Researcher: The site has a cysteine in a loop, with strands and a nearby tyrosine completing the surface. It belongs to an AraC-family transcriptional regulator from Proteus, possibly just one domain, and the design is a 78-residue minibinder.

The target sequence is MNTIQCGENTKQDCVIQKLSYFYPQYQILENNQKALYIIRNNALVLQNCTNTITINKDQIIFLQQGNYTIKTLGNEPCETIYIPLSDDFLRNFMSKNSDILSNIDREENFSSAFICFEDSPLIHFCSNGFDYLSSQNCPDTFTQLRIEEMLILLLSSEQGANLMALLRQLSHRQVDRFENIYGKKPSKKLEAKTVCSRVWYGSHHI

The starting binder is MDEEERRREIRRLAREVLESEDKEEVYSLLQKLLAAALDNEFQEIFFEAFDDVGGDNFLEKAQEIIRKVLERLDEEEQ

The two are predicted to dock like this:
Amino acid sequence: MNTIQCGENTKQDCVIQKLSYFYPQYQILENNQKALYIIRNNALVLQNCTNTITINKDQIIFLQQGNYTIKTLGNEPCETIYIPLSDDFLRNFMSKNSDILSNIDREENFSSAFICFEDSPLIHFCSNGFDYLSSQNCPDTFTQLRIEEMLILLLSSEQGANLMALLRQLSHRQVDRFENIYGKKPSKKLEAKTVCSRVWYGSHHI
Amino acid sequence: MDEEERRREIRRLAREVLESEDKEEVYSLLQKLLAAALDNEFQEIFFEAFDDVGGDNFLEKAQEIIRKVLERLDEEEQ
């Protein structure tokens, strides 16, 4: 099967997973939940119906629900850290941090399905903490605080206005209705039926 | 097994591509076609279409590629 599924069947927050992708040719990525992807090694090509982007080591992607196409560049696996972000988690995050967030500008017209963030010293330090959290049996509270720290760092970054625009849509009733009008696609139910014994959701190394 | 059913599904999806003028719909149909591909040769044909995603001529290129797929399926039935 040439389909990779992320966020399927989970609504748990404070989950941090290490994922390894090696797809030298295009594969379908079904992203079923908003998420952060942190690129730890190699590079990944990501595309939707309108955009193609290359994400390099130490860059971070905020990815909305949708179907994407991916492939890896080079001969090595692309190692990532996957952090699912439920709508409820994000709404609570915004409510808890409203004082800090009120000072962050937003891009009124931003509508992209994903945002790529550049690395920086503080973002890099925070990202390294996730390597330990994924291997440790930490209380959910510690994991939650580290994810919220990352979100604040991303919102304070160069692309923060774009992220703020997407997050504000979650707290507004009319935004949900607005997205259904402008973002709604005529779609048929997709059936992914491809056999690929070397492509598997999760950890993979050649 | 599923090979004849896959051929019918590929043919159905291919016709939907030719009838569509919506980039988002075509992209979704190409993803379904890639998933349904019978062998590496079909997959390589579909990979070409993904290289043009986001380009101004994506719909025209996708339709060209899909016509090749339909011609190939017709030849294999003969």

How do they meet?

Modeller: All structures and binding effects here come from computation, not from experiment. The binder's second helix lays Glu24 and Tyr27 against target Cys49, and Gln31 against target Ile28. From its third helix, Phe47, Phe50 and Asp51 meet target Tyr26.

Researcher: What do the binder mutations Glu24Arg, Gln31Ser and Ala35Gln do together?

Modeller: Predicted binding is sharply reduced, with no reliable placement on the target. Gln31 originally rests on target Ile28 and Asn67 and hydrogen-bonds to the Tyr68 backbone. Serine may be too short for that, but the other mutations could share the blame.

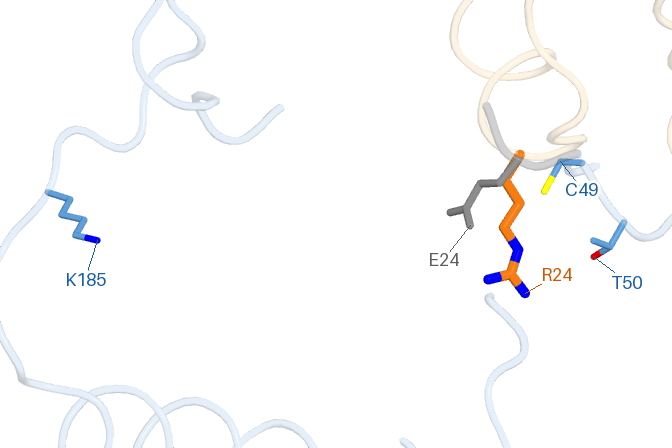
Glu24Arg with target Cys49, Thr50 and Lys185; close-ups show the old side chain in gray, the new in orange and target residues in blue. The close-ups each come from a single predicted structure, whose polar contacts are dashed; the text counts only contacts that most of the models share.

Researcher: And Glu24Gly alone?

Modeller: Predicted binding is essentially unchanged, so Glu24 stays. Glycine only grazes target Cys49, while binder Asp51 gains a salt bridge to target Lys71. The glutamate side chain seems dispensable.

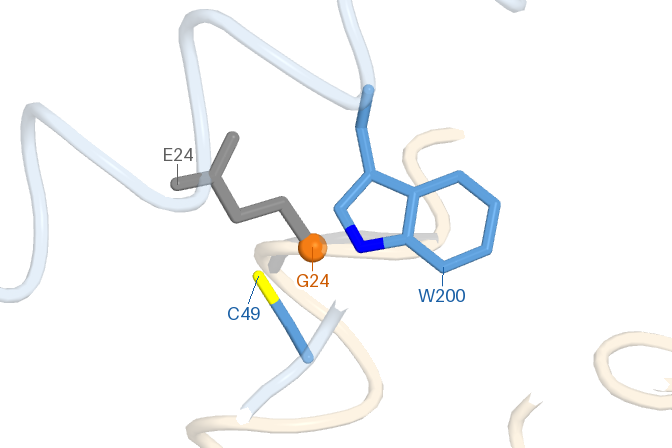
Glu24Gly with target Cys49 and Trp200, the old binder overlaid on the new pose.

Researcher: What about Ala35Arg?

Modeller: It is expected to help, and this variant becomes the best design so far. On the second helix, alanine hardly reaches target Ile28. Arginine lies against it and forms a salt bridge with target Glu30, so both its long carbon chain and its positive tip probably contribute.

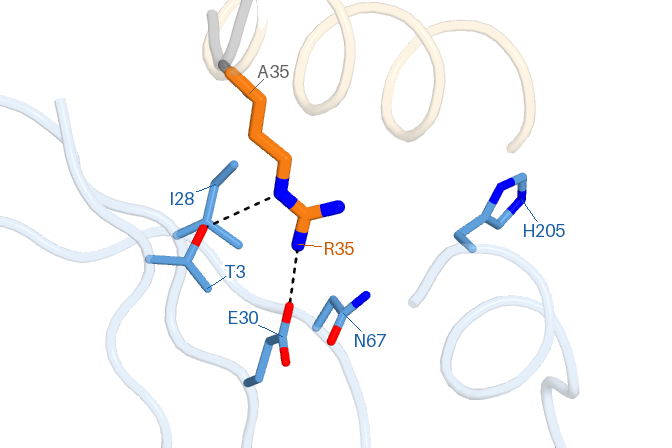
Ala35Arg with target Thr3, Ile28, Glu30, Asn67 and His205, the old binder overlaid on the new pose.

Researcher: With Arg35 in place, how do Glu24Asp, Leu34Ile and Gly54Pro fare?

Modeller: The predicted effect is strongly negative, and the binding pose becomes uncertain. Leu34 only brushes target Tyr26 and Ile28, as Gly54 does target Thr50 and Asn51. Proline could distort the loop at 54, though no mutation is isolated.

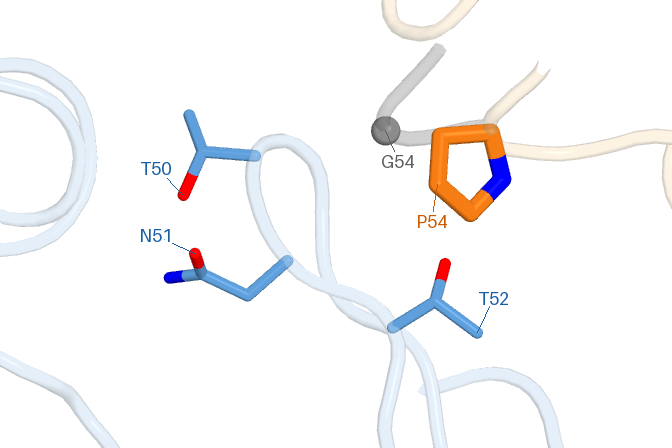
Gly54Pro with target Thr50, Asn51 and Thr52.

Researcher: Gln31Met, Leu38Met and Phe50Leu?

Modeller: These are expected to hurt badly, leaving no dependable pose. Phe50's ring sits against target Tyr26 and Thr69, and leucine may cover that surface poorly. Methionine at 31 also removes an amide beside target Ile28, while Leu38 scarcely contacts the target. Their shares cannot be separated.

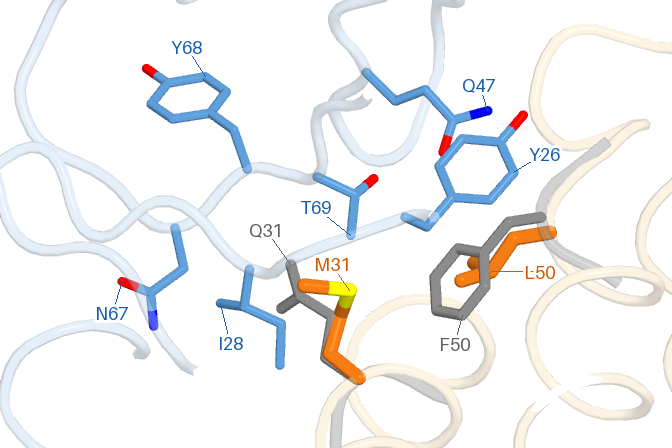
Gln31Met and Phe50Leu with target Tyr26, Ile28, Gln47, Asn67, Tyr68 and Thr69, the variant overlaid on the earlier pose.

Researcher: What does Lys32Thr do?

Modeller: Predicted binding is reduced. Neither residue keeps a stable contact with the target, so the interface does not explain it. Threonine's branch near the backbone may suit the second helix less well.

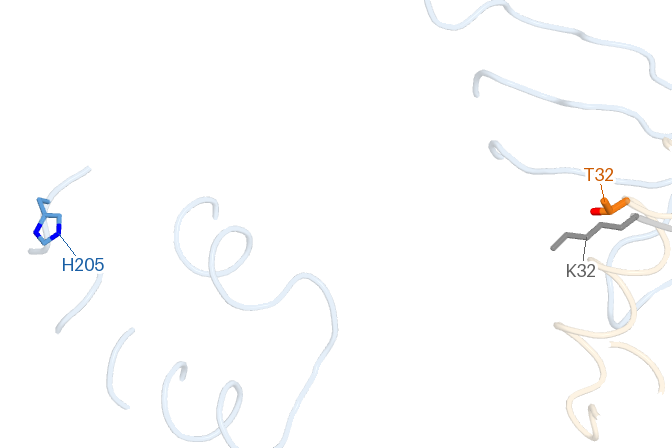
Lys32Thr with target His205.

Researcher: And Lys23Val?

Modeller: Predicted binding is improved, so Val23 joins Arg35 in the best design so far. Lysine at this second-helix position only skims target Cys49, whereas valine settles against it. A compact nonpolar group plausibly suits the cysteine's fairly hydrophobic side chain better than a flexible, charged one.

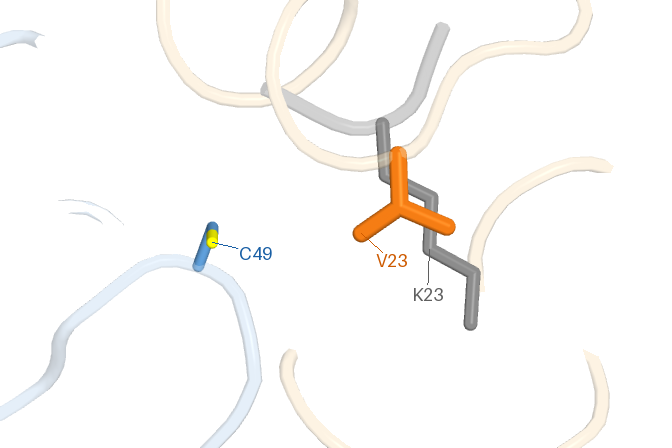
Lys23Val with target Cys49.

Researcher: How about Glu24Phe, Arg35Glu and Asp51Leu?

Modeller: The predicted effect is heavily negative, with no trustworthy pose. Glutamate at 35 would face target Glu30 with a like charge. Leucine cannot reproduce Asp51's hydrogen bond to target Tyr26 or its salt bridge to Lys71, and phenylalanine adds bulk beside target Cys49. Any of these could matter.

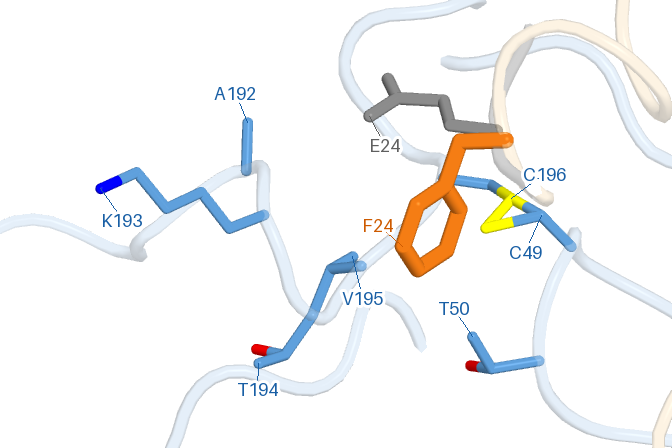
Glu24Phe with target Cys49, Thr50 and Ala192 through Cys196, the variant overlaid on the earlier pose.

Researcher: Gln31Leu, Leu34Met and Arg35Val?

Modeller: Predicted binding is greatly reduced. Leu31 still touches target Ile28 but lacks glutamine's hydrogen bonds to the Asn67 and Tyr68 backbone. Met34 lies on target Met1, giving up the contacts with Asn2 and Ile28. Val35 loses the bridge to target Glu30, and binder Val23 leaves Cys49. Together, this suggests that nonpolar surface is a poor substitute for the polar pairings here.

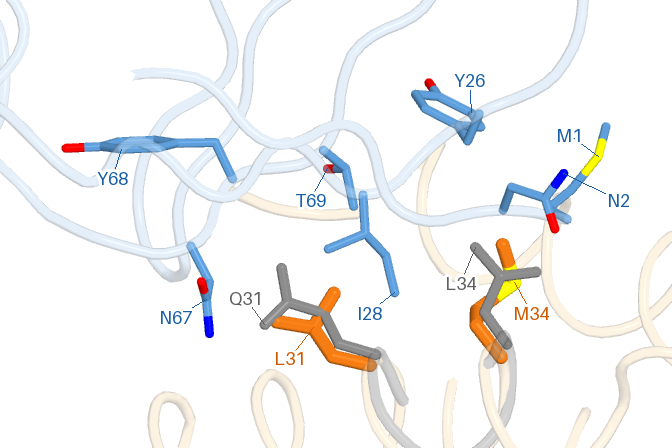
Gln31Leu and Leu34Met with target Met1, Asn2, Tyr26, Ile28, Asn67, Tyr68 and Thr69.

Researcher: What happens with Glu24Asp, Phe50Pro and Asp51Ser?

Modeller: They are expected to hurt severely, and no convincing pose emerges. Proline removes the ring against target Tyr26 and may bend the third helix, where residue 50's backbone hydrogen-bonds to target Gln47. Serine also lacks Asp51's charge for target Lys71. The individual costs are unresolved.

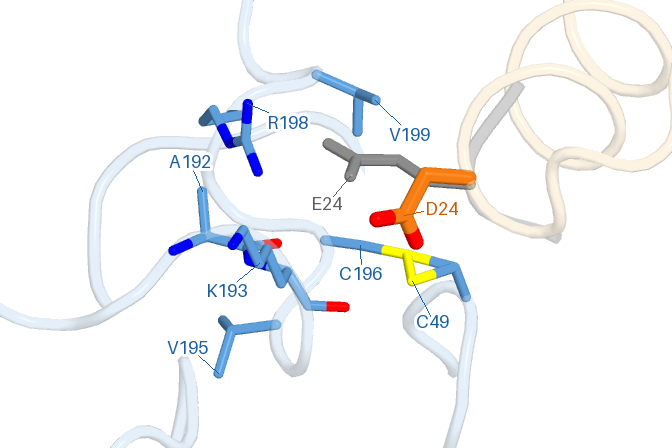
Glu24Asp with target Cys49, Ala192, Lys193, Val195, Cys196, Arg198 and Val199, the variant overlaid on the earlier pose.

Researcher: And Val53Ile?

Modeller: Its predicted effect is negative. Valine, in the loop after the third helix, touches target Gln47 and Cys49. Isoleucine retains Gln47 and the backbone hydrogen bond to target Thr52 but loses Cys49. Perhaps the extra carbon fits less neatly.

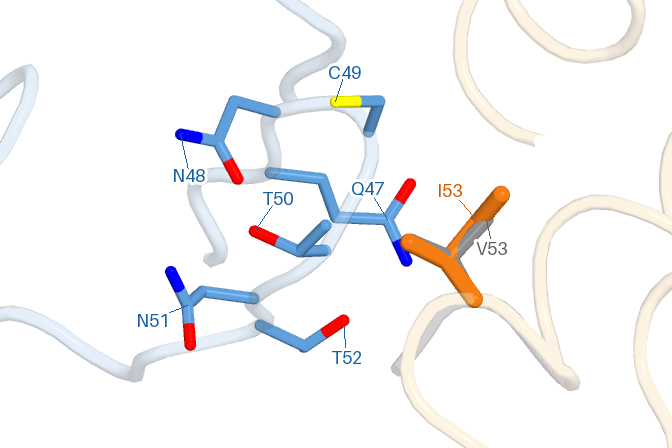
Val53Ile with target Gln47 through Thr52.

Researcher: What about Phe50Val?

Modeller: Predicted binding is drastically reduced, and the pose can no longer be trusted. This time a single mutation is responsible. Valine probably cannot span target Tyr26 and Thr69 as the ring does, which also fits the results for the variants containing leucine or proline here.

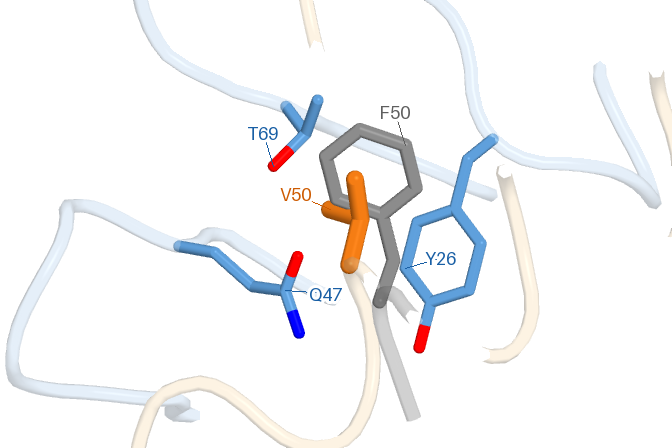
Phe50Val with target Tyr26, Gln47 and Thr69, the variant overlaid on the earlier pose.

Researcher: Tyr27Phe, Glu60Pro and Ile66Ala?

Modeller: The predicted effect is very negative, with no secure placement. Phenylalanine lacks the hydroxyl of Tyr27, which hydrogen-bonds to target Gln47 and Thr69. The other mutations lie in the fourth helix, without lasting target contacts, where proline and a smaller nonpolar side chain could weaken the fold. This variant cannot distinguish those explanations.

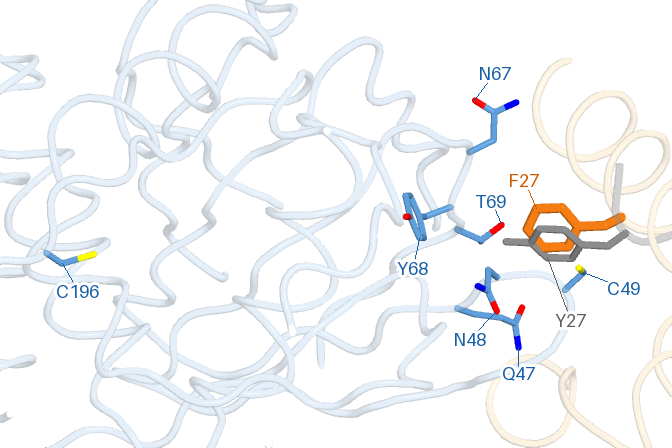
Tyr27Phe with target Gln47, Asn48, Cys49, Asn67, Tyr68, Thr69 and Cys196.

Researcher: How does Leu38Pro fare?

Modeller: Predicted binding stays about level, and Leu38 is kept. Neither residue in this loop holds on to the target, which may explain the tolerance. Binder Val53 loses its contact with target Cys49 at no evident cost, so that loss alone may not explain Val53Ile.

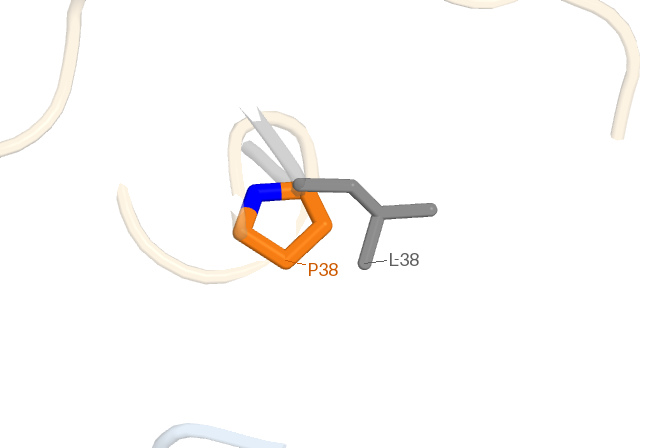
Leu38Pro, with no target residue near enough to draw.

Researcher: And Arg35Asp?

Modeller: It is expected to hurt. Aspartate only grazes target Asn2, Thr3 and Ile28, and the salt bridge to Glu30 disappears. Binder Leu34 also comes off Ile28, and Val53 off Cys49. This supports a preference for length and positive charge at 35.

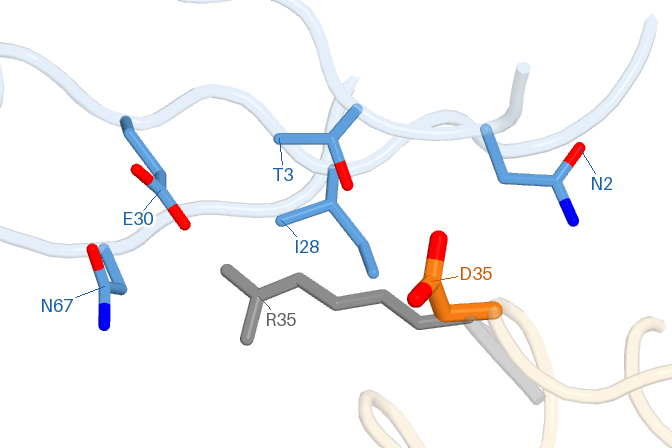
Arg35Asp with target Asn2, Thr3, Ile28, Glu30 and Asn67.

Researcher: What about Tyr27Phe with Phe46Leu and Asn57Asp?

Modeller: Predicted binding is improved, and all three enter the best design so far. Phe27 gives up tyrosine's hydrogen bonds but lies against target Gln47, Asn48 and Cys49, while binder Val53 slips off Cys49. Positions 46 and 57 have no persistent target contact before or after, and no single mutation can take the credit. Still, the hydroxyl is dispensable here, which points to the fourth-helix mutations in the earlier Tyr27Phe variant.

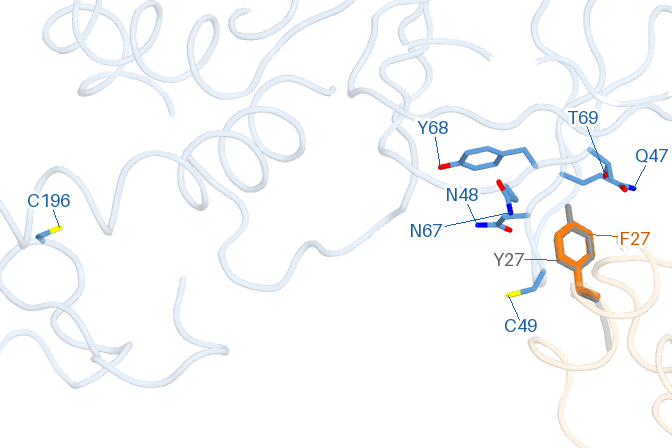
Tyr27Phe with target Gln47, Asn48, Cys49, Asn67, Tyr68, Thr69 and Cys196.

Researcher: And Ala14Ser?

Modeller: The predicted effect is neutral, so Ala14 stays. Neither side chain at this first-helix position engages the target.

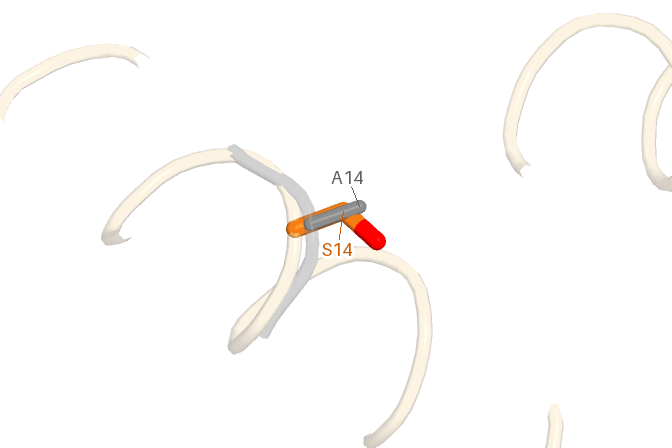
Ala14Ser, with no target residue near enough to draw.

Researcher: Which design is best overall?

Modeller: The one carrying Lys23Val, Tyr27Phe, Ala35Arg, Phe46Leu and Asn57Asp. Its predicted binding is greatly improved over the start, and its interface is modelled with confidence.

Its sequence is MDEEERRREIRRLAREVLESEDVEEVFSLLQKLLRAALDNEFQEILFEAFDDVGGDDFLEKAQEIIRKVLERLDEEEQ

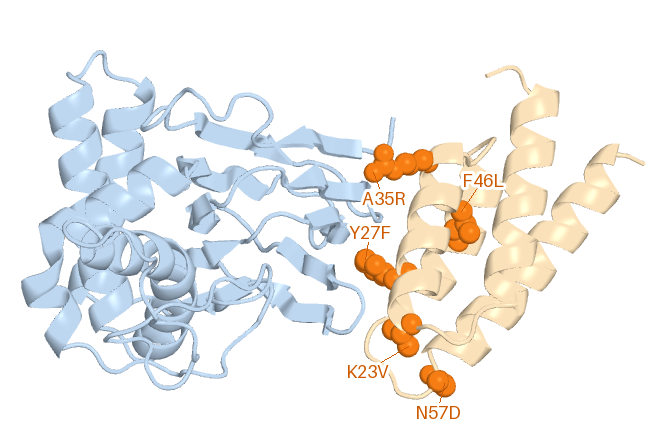
The final complex, with the target in pale blue, the binder in pale orange and side chains differing from the start as orange spheres.

Researcher: So what does this target want from a binder?

Modeller: The predictions favor nonpolar cover for target Cys49, from a compact valine at binder position 23 and an aromatic ring at 27. They favor Phe50 against target Tyr26 and Thr69, and a long, positive side chain at 35 that crosses target Ile28 to reach Glu30. Valine is preferred to isoleucine at 53, beside target Gln47.

Gln31, bonding to the target backbone, and Leu34, on target Ile28, also look worth keeping, as do Phe47 and Asp51 at target Tyr26, although none is changed alone. The predictions argue against shrinking Phe50, placing an acid at 35 or threonine at 32, and, more tentatively, putting proline into the helices.